The target is a DNA cytosine methyltransferase from Bacillota.

Target sequence: MEQIRITKEMRYADGKDGKANDLIRPRFFVWENVPGAFSSQNGEDFKAVLEESIRIADHTVSVPRPAGGVWKSAGCILGREFSLAWRVLDAQYWGVAQRRKRIFLVADFGGHTAPKILFEQDRLLGNT

Starting nanobody, numbered sequentially along the chain: QVQLVESGGGLVQPGGSLRLSCAASGFTLSEYAMGWFRQDPGKEREFVAALDSGDSYAAYADSVKGRFTISRDNAKNTLYLQMNNPKPEDTAVYYCARLESFGGGILIFAYDYWGQGTQVTVSS

Backbone model:
């Protein structure tokens, strides 16, 4: 939450001079957590992360729970001027013998590149 | 039961055109966001295009922007993907999926497709 607040304040300050939305900085936000975040507080904690992240770009947004009530290990949100994507990745790629799955979430407040960053780039996964 | 049946795939030459169809049954297509996805052998499934429930907003993967168009015919309960100027890298099995539309966007999940797919092959 502190990282989200700082990002919101930086974008507010940078946007005061009337820049186009895709030029306001920072444009991207990256969030990482353990997969237990999907089920924490019966799924309300992850819902809050999505809502607080998107509300940087559109403060009126309320994200619905998915059909069936369970967050999936991958997904994305496409808005008119923003995108957000999340995916579980295996941290074994980092060369440590310890195997850990992590949620990675990217928000793009000025475009629709978030799903490309997480799903269309094999090099992000290290080809494992 | 909710069913989605993709059709219209086949062999196409680069620079040609092809239109894919997705016939929906068991639900009213106009009440949902809809999307197209594709998968190459040995790769993960990737997003191609999505259309919100009101047809007021369409999103496209950068790799297909300006070449592909998503649309639907609500009277036929059918979703379309018009593929213009296809390239060899567009070769894949194409799937349609039912998505969630909400006031701030379209919610997409990786396993939210309902058909068996239709093969598109772009000759090299």
């Amino acid at each position: 939450m502190e990282q989200i607040r700082i990002t919101k304040e930086m974008r507010y300050a940078d946007g005061k001079d009337g820049k186009a939305n895709d030029l306001i900085r920072p444009r991207f936000f990256v969030w990482e957590n353990v997969p237990g975040a999907f089920s924490s507080q019966n799924g309300e904690d992850f819902k809050a992360v999505l809502e607080e992240s998107i509300r940087i770009a559109d403060h009126t947004v309320s994200v619905p729970r998915p059909a069936g009530g369970v967050w999936k290990s991958a997904g994305c949100i496409l808005g008119r001027e923003f995108s957000l994507a999340w995916r579980v990745l295996d941290a074994q790629y980092w060369g440590v013998a310890q195997r850990r799955k992590r949620i990675f979430l990217v928000a793009d407040f000025g475009g629709h590149t978030a799903p490309k960053i997480l799903f269309e780039q094999d090099r992000l996964l290290g080809n494992t | 039961q909710v069913q989605l049946v993709e059709s219209g795939g086949g062999l196409v030459q680069p620079g040609g055109s092809l239109r894919l169809s997705c016939a929906a049954s068991g639900f009213t297509l106009s009440e949902y966001a809809m999307g197209w996805f594709r998968q190459d052998p040995g790769k993960e499934r990737e997003f191609v295009a999505a259309l919100d429930s009101g047809d007021s907003y369409a999103a496209y993967a950068d790799s297909v922007k300006g070449r592909f168009t998503i649309s639907r015919d609500n009277a036929k309960n059918t979703l379309y993907l018009q593929m213009n100027n296809p390239k060899p890298e567009d070769t894949a099995v194409y799937y349609c999926a039912r998505l969630e539309s909400f006031g701030g966007g379209i919610l997409i999940f990786a396993y939210d497709y309902w058909g068996q797919g239709t093969q598109v092959t772009v000759s090299s």

Nothing here was measured in a lab: the structures and outcomes all come from a structure prediction model.

## Round 1: Leu107Phe + Ile108Val

Leu107Phe + Ile108Val, in the binder's CDR3 loop, is computed to be strongly unfavorable. In the starting design, Leu107 rests on target Ile77, while Ile108 pairs its backbone with target Cys76 and touches Leu78. With one side chain enlarged and its neighbor shortened, the model cannot place the binder reliably. The starting sequence remains the working design.

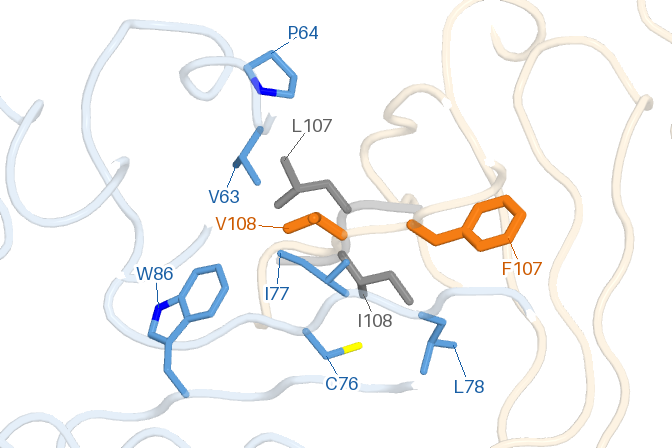
Leu107Phe + Ile108Val near target Cys76, Ile77 and Leu78, with old side chains in gray, new ones in orange and target residues in blue. Each close-up shows one of several predicted models, with close polar atoms joined by dashes; a bond that most other predictions lack is treated as absent in the text.

## Round 2: Ser56Pro + Gly105Ser

Ser56Pro + Gly105Ser is also computed to be strongly unfavorable. Ser56 in CDR2 only grazes target Arg80, and Gly105 in CDR3 brushes target Leu78 and Gly79, yet the variant has no dependable binding mode. Adding a proline and removing a glycine both restrict the backbone, so loop shape may be the problem.

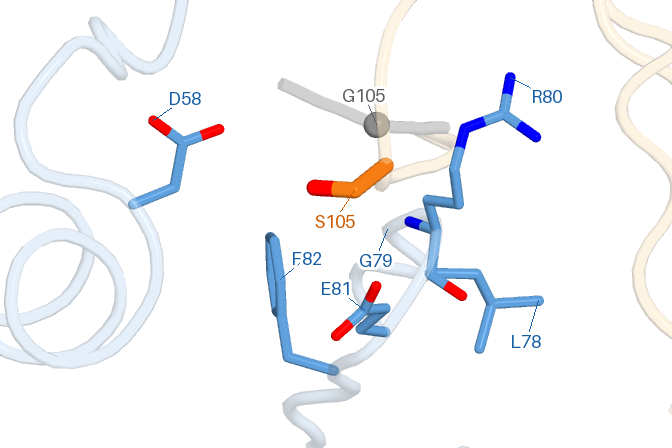
Gly105Ser overlaid on the earlier design's pose, near target Leu78, Gly79 and Arg80.

## Round 3: Gly105Leu

On its own, Gly105Leu is computed to be strongly favorable, and it enters the working design. Where glycine had no side chain to offer, leucine reaches target Ile54, Val61 and Ile77. Covering this hydrophobic patch is the likely source of the gain.

The pose also shifts. Binder Tyr57 trades its hydrogen bonds to target Gly79 and His112 for one to the backbone of Leu78, though it loses its packing against that residue. Binder Ala59 settles against His112.

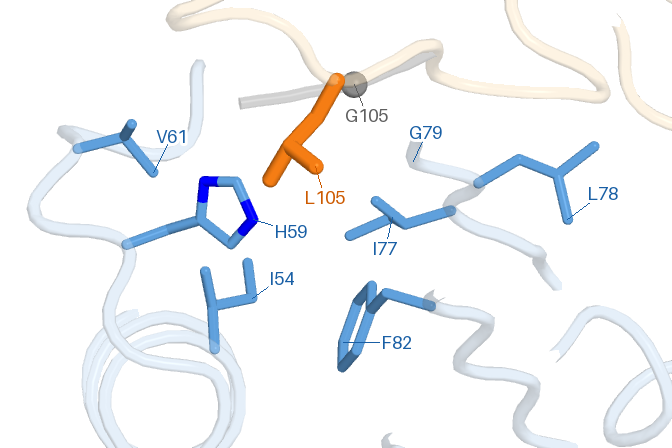
Gly105Leu with target Ile54, Val61, Ile77 and Phe82.

## Round 4: Tyr57Asn + Gly103Phe

The pair Tyr57Asn + Gly103Phe is computed to be highly unfavorable. Besides its hydrogen bond, binder Tyr57 lies against target Gly79 and Arg80, whereas Gly103 in CDR3 hardly meets target Val61. The variant yields no trustworthy complex, and this round alone cannot say which swap is responsible.

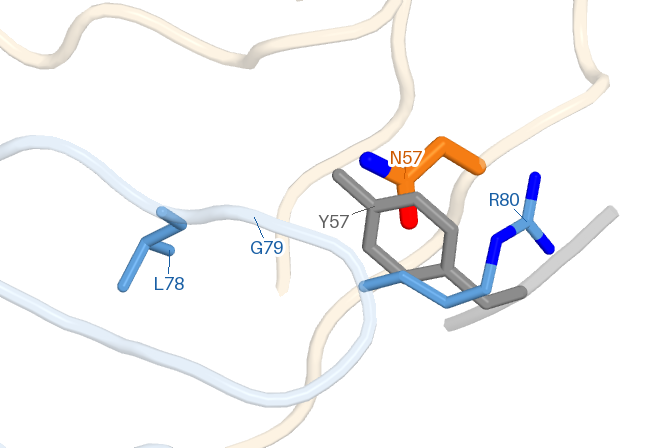
Tyr57Asn beside target Leu78, Gly79 and Arg80.

## Round 5: Gly103Phe

Taken separately, Gly103Phe is computed to be about neutral, so the working design keeps its glycine. The new ring lies across target Thr60, Val61 and Ser62, but the added contact brings no predicted benefit. Since the ring is tolerated, suspicion for round 4 falls on Tyr57Asn.

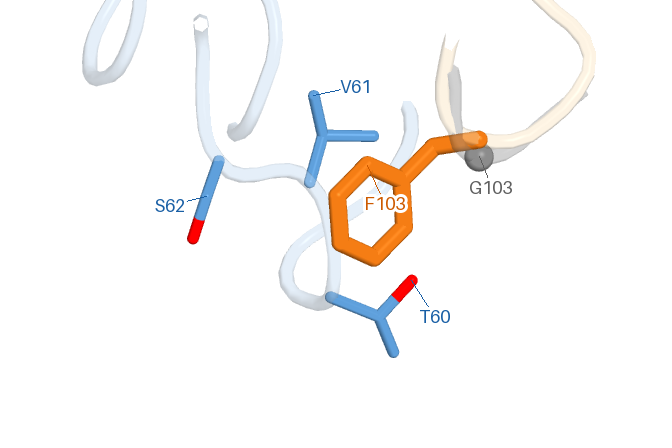
Gly103Phe with target Thr60, Val61 and Ser62.

## Round 6: Ala59Thr + Ile106Ala

Together, Ala59Thr + Ile106Ala are computed to be strongly unfavorable, leaving the binder's placement uncertain. Binder Ala59 had touched target His112, and Ile106 had shared a backbone hydrogen bond with target Leu78. Alanine can make that bond too, but it may hold an extended backbone less well than isoleucine. Threonine might also crowd His112.

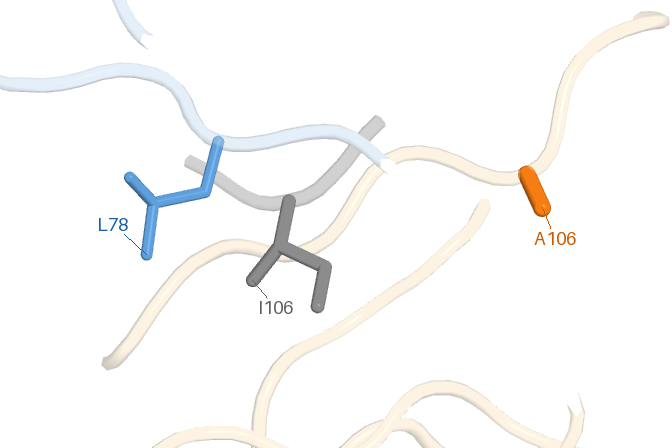
Ile106Ala superimposed on the earlier design's pose, next to target Leu78.

## Round 7: Ser56Tyr + Phe102Leu

Ser56Tyr + Phe102Leu is computed to be unfavorable. Phe102 in CDR3 spreads over target Val61, Ser62, Val63, Pro64 and Ile77, and the smaller leucine only skims part of that surface. Binder position 56 meanwhile loses its backbone hydrogen bond to target Arg80. New contacts from binder Leu105 to target His59 and from binder Phe109 to target Ile77 apparently do not compensate.

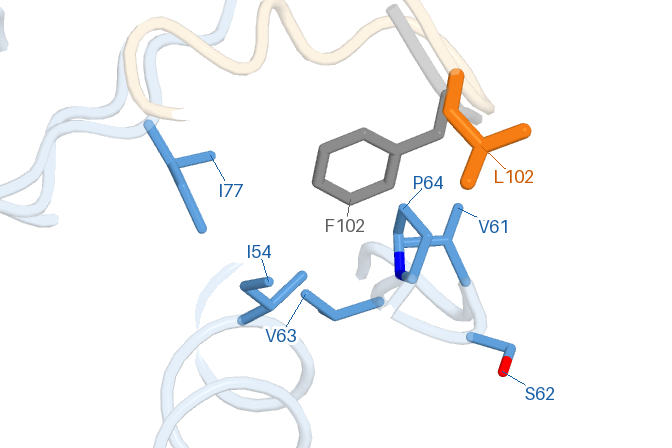
Phe102Leu with target Val61 through Pro64 and Ile77.

## Round 8: Ser56Tyr + Gly103Ile

With Ser56Tyr + Gly103Ile, the result is computed to be strongly unfavorable, and no reliable pose emerges. The bond from binder Ser56 to target Arg80 may be lost again. Isoleucine, which branches close to the backbone, may also suit the loop near target Val61 less well than phenylalanine did. Neither explanation is tested separately.

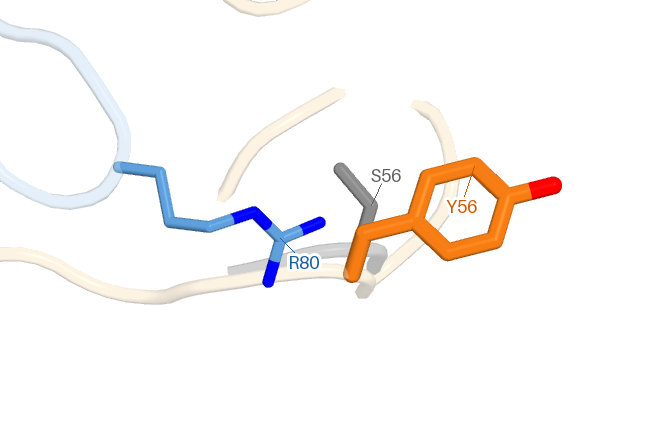
Ser56Tyr laid over the earlier design's pose, beside target Arg80.

## Round 9: Tyr57Gln + Phe109Met

The combination Tyr57Gln + Phe109Met is computed to be unfavorable. Glutamine touches target Arg80 and bonds to its backbone, but gives up tyrosine's contacts with Leu78 and Gly79. Met109 lies against target Pro66, Trp71, Lys72 and Trp86, where Phe109 had been on Gly75 and Cys76.

CDR3 gains other contacts, but binder Ser56 and Ala59 lose their hold on target Arg80 and His112. The loosening around CDR2 may outweigh those gains.

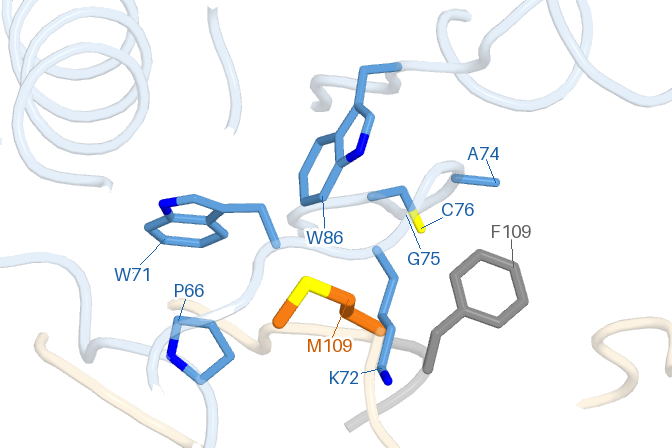
Phe109Met among target Pro66, Trp71, Lys72, Gly75, Cys76 and Trp86.

## Round 10: Phe102Ile + Gly104Ala

Two CDR3 swaps, Phe102Ile + Gly104Ala, are computed to be unfavorable. Isoleucine keeps target Val63 and Pro64 but loses the ring's reach to Val61, Ser62 and Ile77. Ala104, like the glycine before it, makes only glancing contact around target Gly79. The smaller footprint at 102 seems the likelier cause.

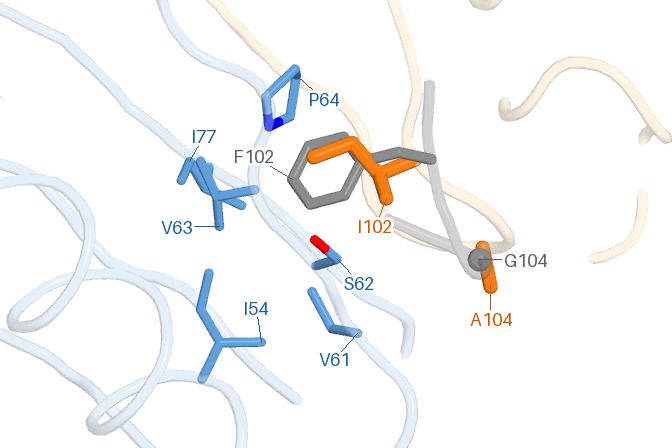
Phe102Ile + Gly104Ala with target Val61, Val63, Pro64 and Ile77.

## Round 11: Glu100Asp + Leu107Val

Glu100Asp + Leu107Val is computed to be favorable, and both swaps join the working design. The contacts do not explain why. Neither acid at binder position 100 touches the target consistently, and valine exchanges leucine's packing against target Pro64 and Ile77 for a faint contact with Cys76.

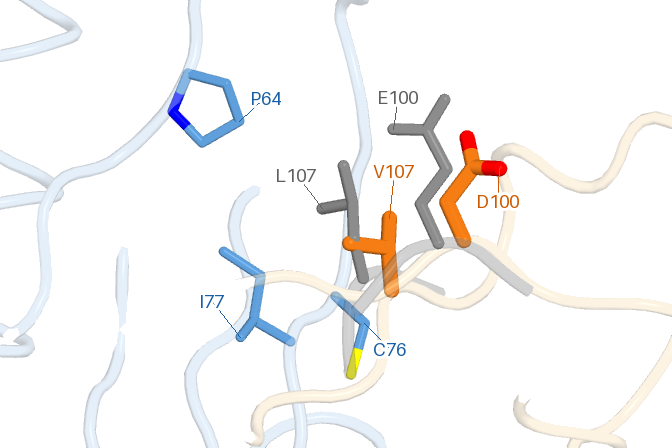
Glu100Asp + Leu107Val, shown with target Pro64, Cys76 and Ile77.

## Round 12: Ala59Ser

Adding a hydroxyl through Ala59Ser is computed to be unfavorable. Serine stays against target His112 and adds a hydrogen bond to it. The pose shifts, and binder Glu46 is no longer close to the like charge of target Glu120. Both contact changes look helpful, so the cost may lie in the shift itself or in partly burying a polar group.

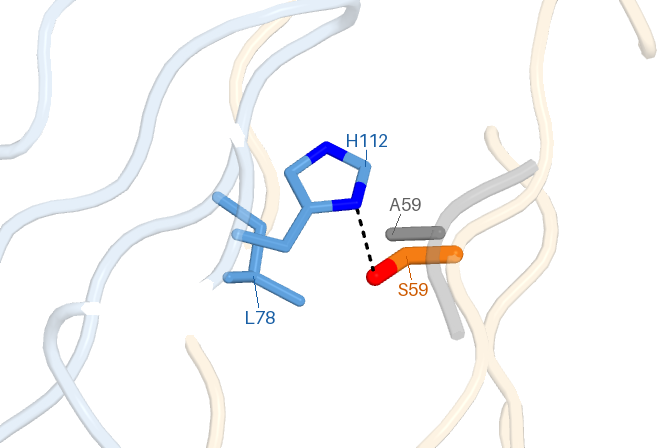
Ala59Ser next to target Leu78 and His112.

## Round 13: Tyr57Asn

By itself, Tyr57Asn is computed to be strongly unfavorable, supporting the suspicion from round 5. The model again finds no convincing placement. Asparagine is probably too short to reach the backbone of target Leu78, and it has no ring to lay over Gly79 and Arg80.

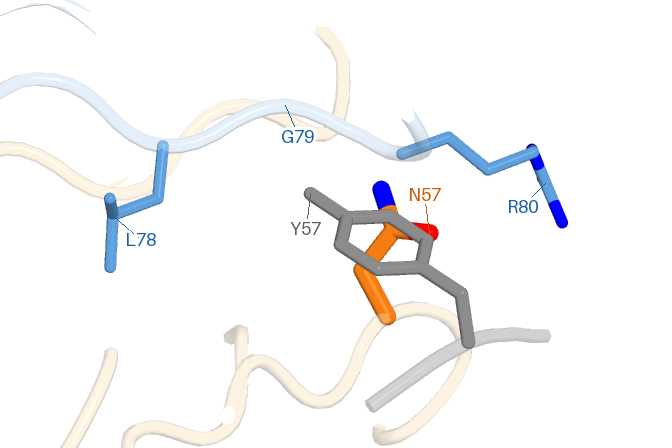
Tyr57Asn with target Leu78 through Arg80.

## Round 14: Leu105Ile + Ile106Val

Leu105Ile + Ile106Val is computed to be highly unfavorable, with no well-defined complex. In the working design, Leu105 nestles against target Ile54, Ile77 and Leu78, and Ile106 pairs with the Leu78 backbone. Both replacements are still hydrophobic, which suggests that this stretch depends on exact shape, whether the branch point at 105 or the length at 106.

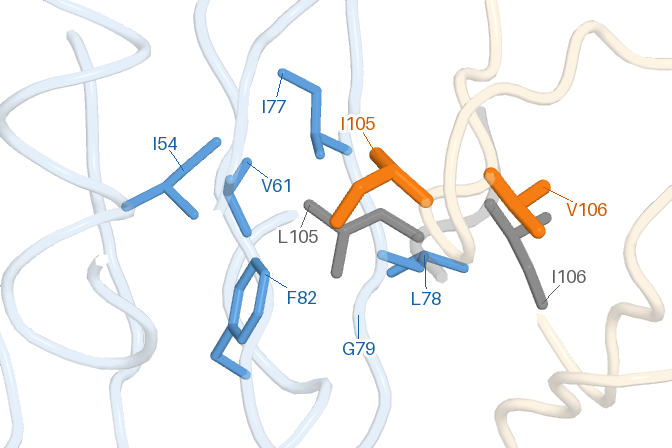
Leu105Ile + Ile106Val near target Ile54, Ile77, Leu78 and Phe82.

## Round 15: Phe102Ile

As a single swap, Phe102Ile is computed to be strongly unfavorable. Here the ring spans target Ile54, Val61, Val63, Pro64 and Ile77, of which isoleucine retains only Pro64. Binder Ala110 gains packing and a backbone hydrogen bond with target Ala74, and binder Leu105 picks up Val61, but these seem a poor substitute for the broad aromatic surface.

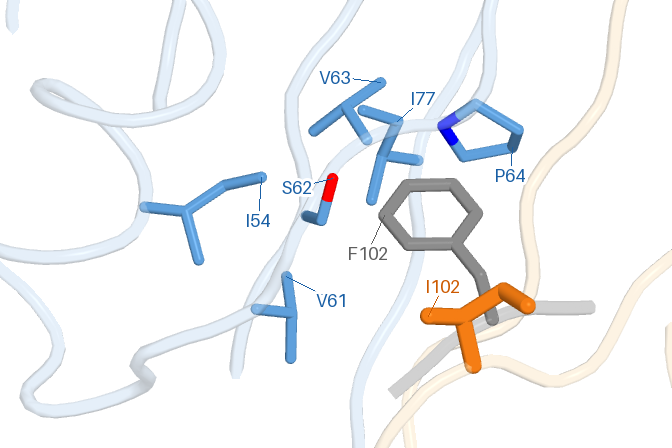
Phe102Ile with target Ile54, Val61, Val63, Pro64 and Ile77.

## Round 16: Val107Leu + Tyr111Asp

Val107Leu + Tyr111Asp is computed to be favorable, and both swaps are kept. The restored leucine regains target Pro64 and Ile77. Binder Tyr111 had no lasting contact, whereas aspartate lies against target Lys72 and forms a salt bridge with its positive charge. Either swap could account for the improvement.

Elsewhere, binder framework residues Glu46 and Phe47 gain contacts with target Glu120. Binder Phe102 lets go of target Val61 and Ile77, while Leu105 trades target Ile54 for Val61.

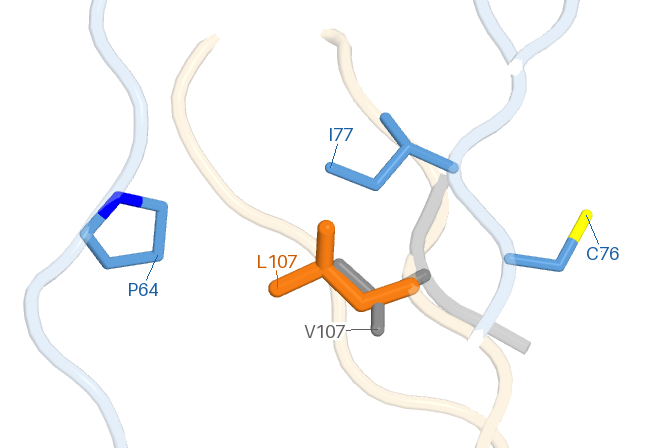
Val107Leu beside target Pro64, Cys76 and Ile77.

## The final design

The round 16 design is the best overall, and it is computed to be far more favorable than the start. Its net changes are Glu100Asp + Gly105Leu + Tyr111Asp.

Final sequence: QVQLVESGGGLVQPGGSLRLSCAASGFTLSEYAMGWFRQDPGKEREFVAALDSGDSYAAYADSVKGRFTISRDNAKNTLYLQMNNPKPEDTAVYYCARLDSFGGLILIFADDYWGQGTQVTVSS

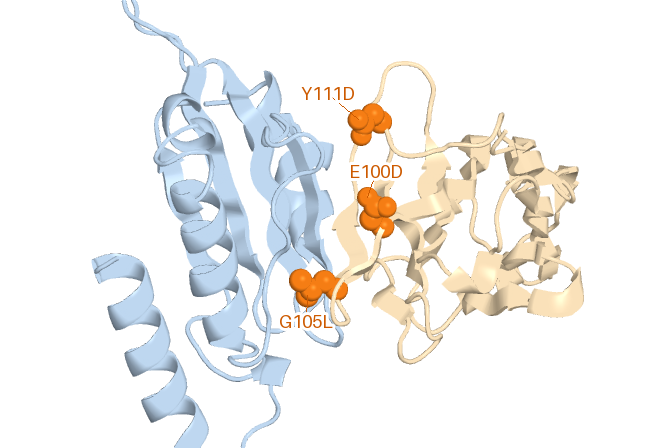
The whole final complex, with the target in pale blue, the binder in pale orange and side chains that differ from the start as orange spheres.

## What this target wants

The predictions favor a CDR3 that runs along the target's strand, with binder Ile106 and Ile108 making backbone hydrogen bonds to target Leu78 and Cys76. Around that pairing, they favor an aromatic ring at binder 102 over target Val63 and Pro64, and a leucine at 105 against target Val61, Ile77 and Phe82. That leucine is the only gain traced to a single swap. Binder Leu107 and Phe109 extend the packing, and an aspartate at 111 complements target Lys72, though neither new aspartate is tested alone.

Outside CDR3, the model prefers tyrosine at binder 57 over target Gly79 and Arg80, a small alanine at 59 against target His112, and Ser56 left in place. In the framework, Glu44 forms a salt bridge with target Arg87, and Phe47 covers target Leu78 and Pro115.

The predictions argue against replacing the rings at binder 57 and 102 with smaller side chains, or adding a hydroxyl at 59. Trimming Ile106 or Ile108 also looks risky, though that evidence comes only from paired swaps. Extra contact alone is not enough, since neither a ring at 103 nor a new hydrogen bond at 59 improves predicted binding.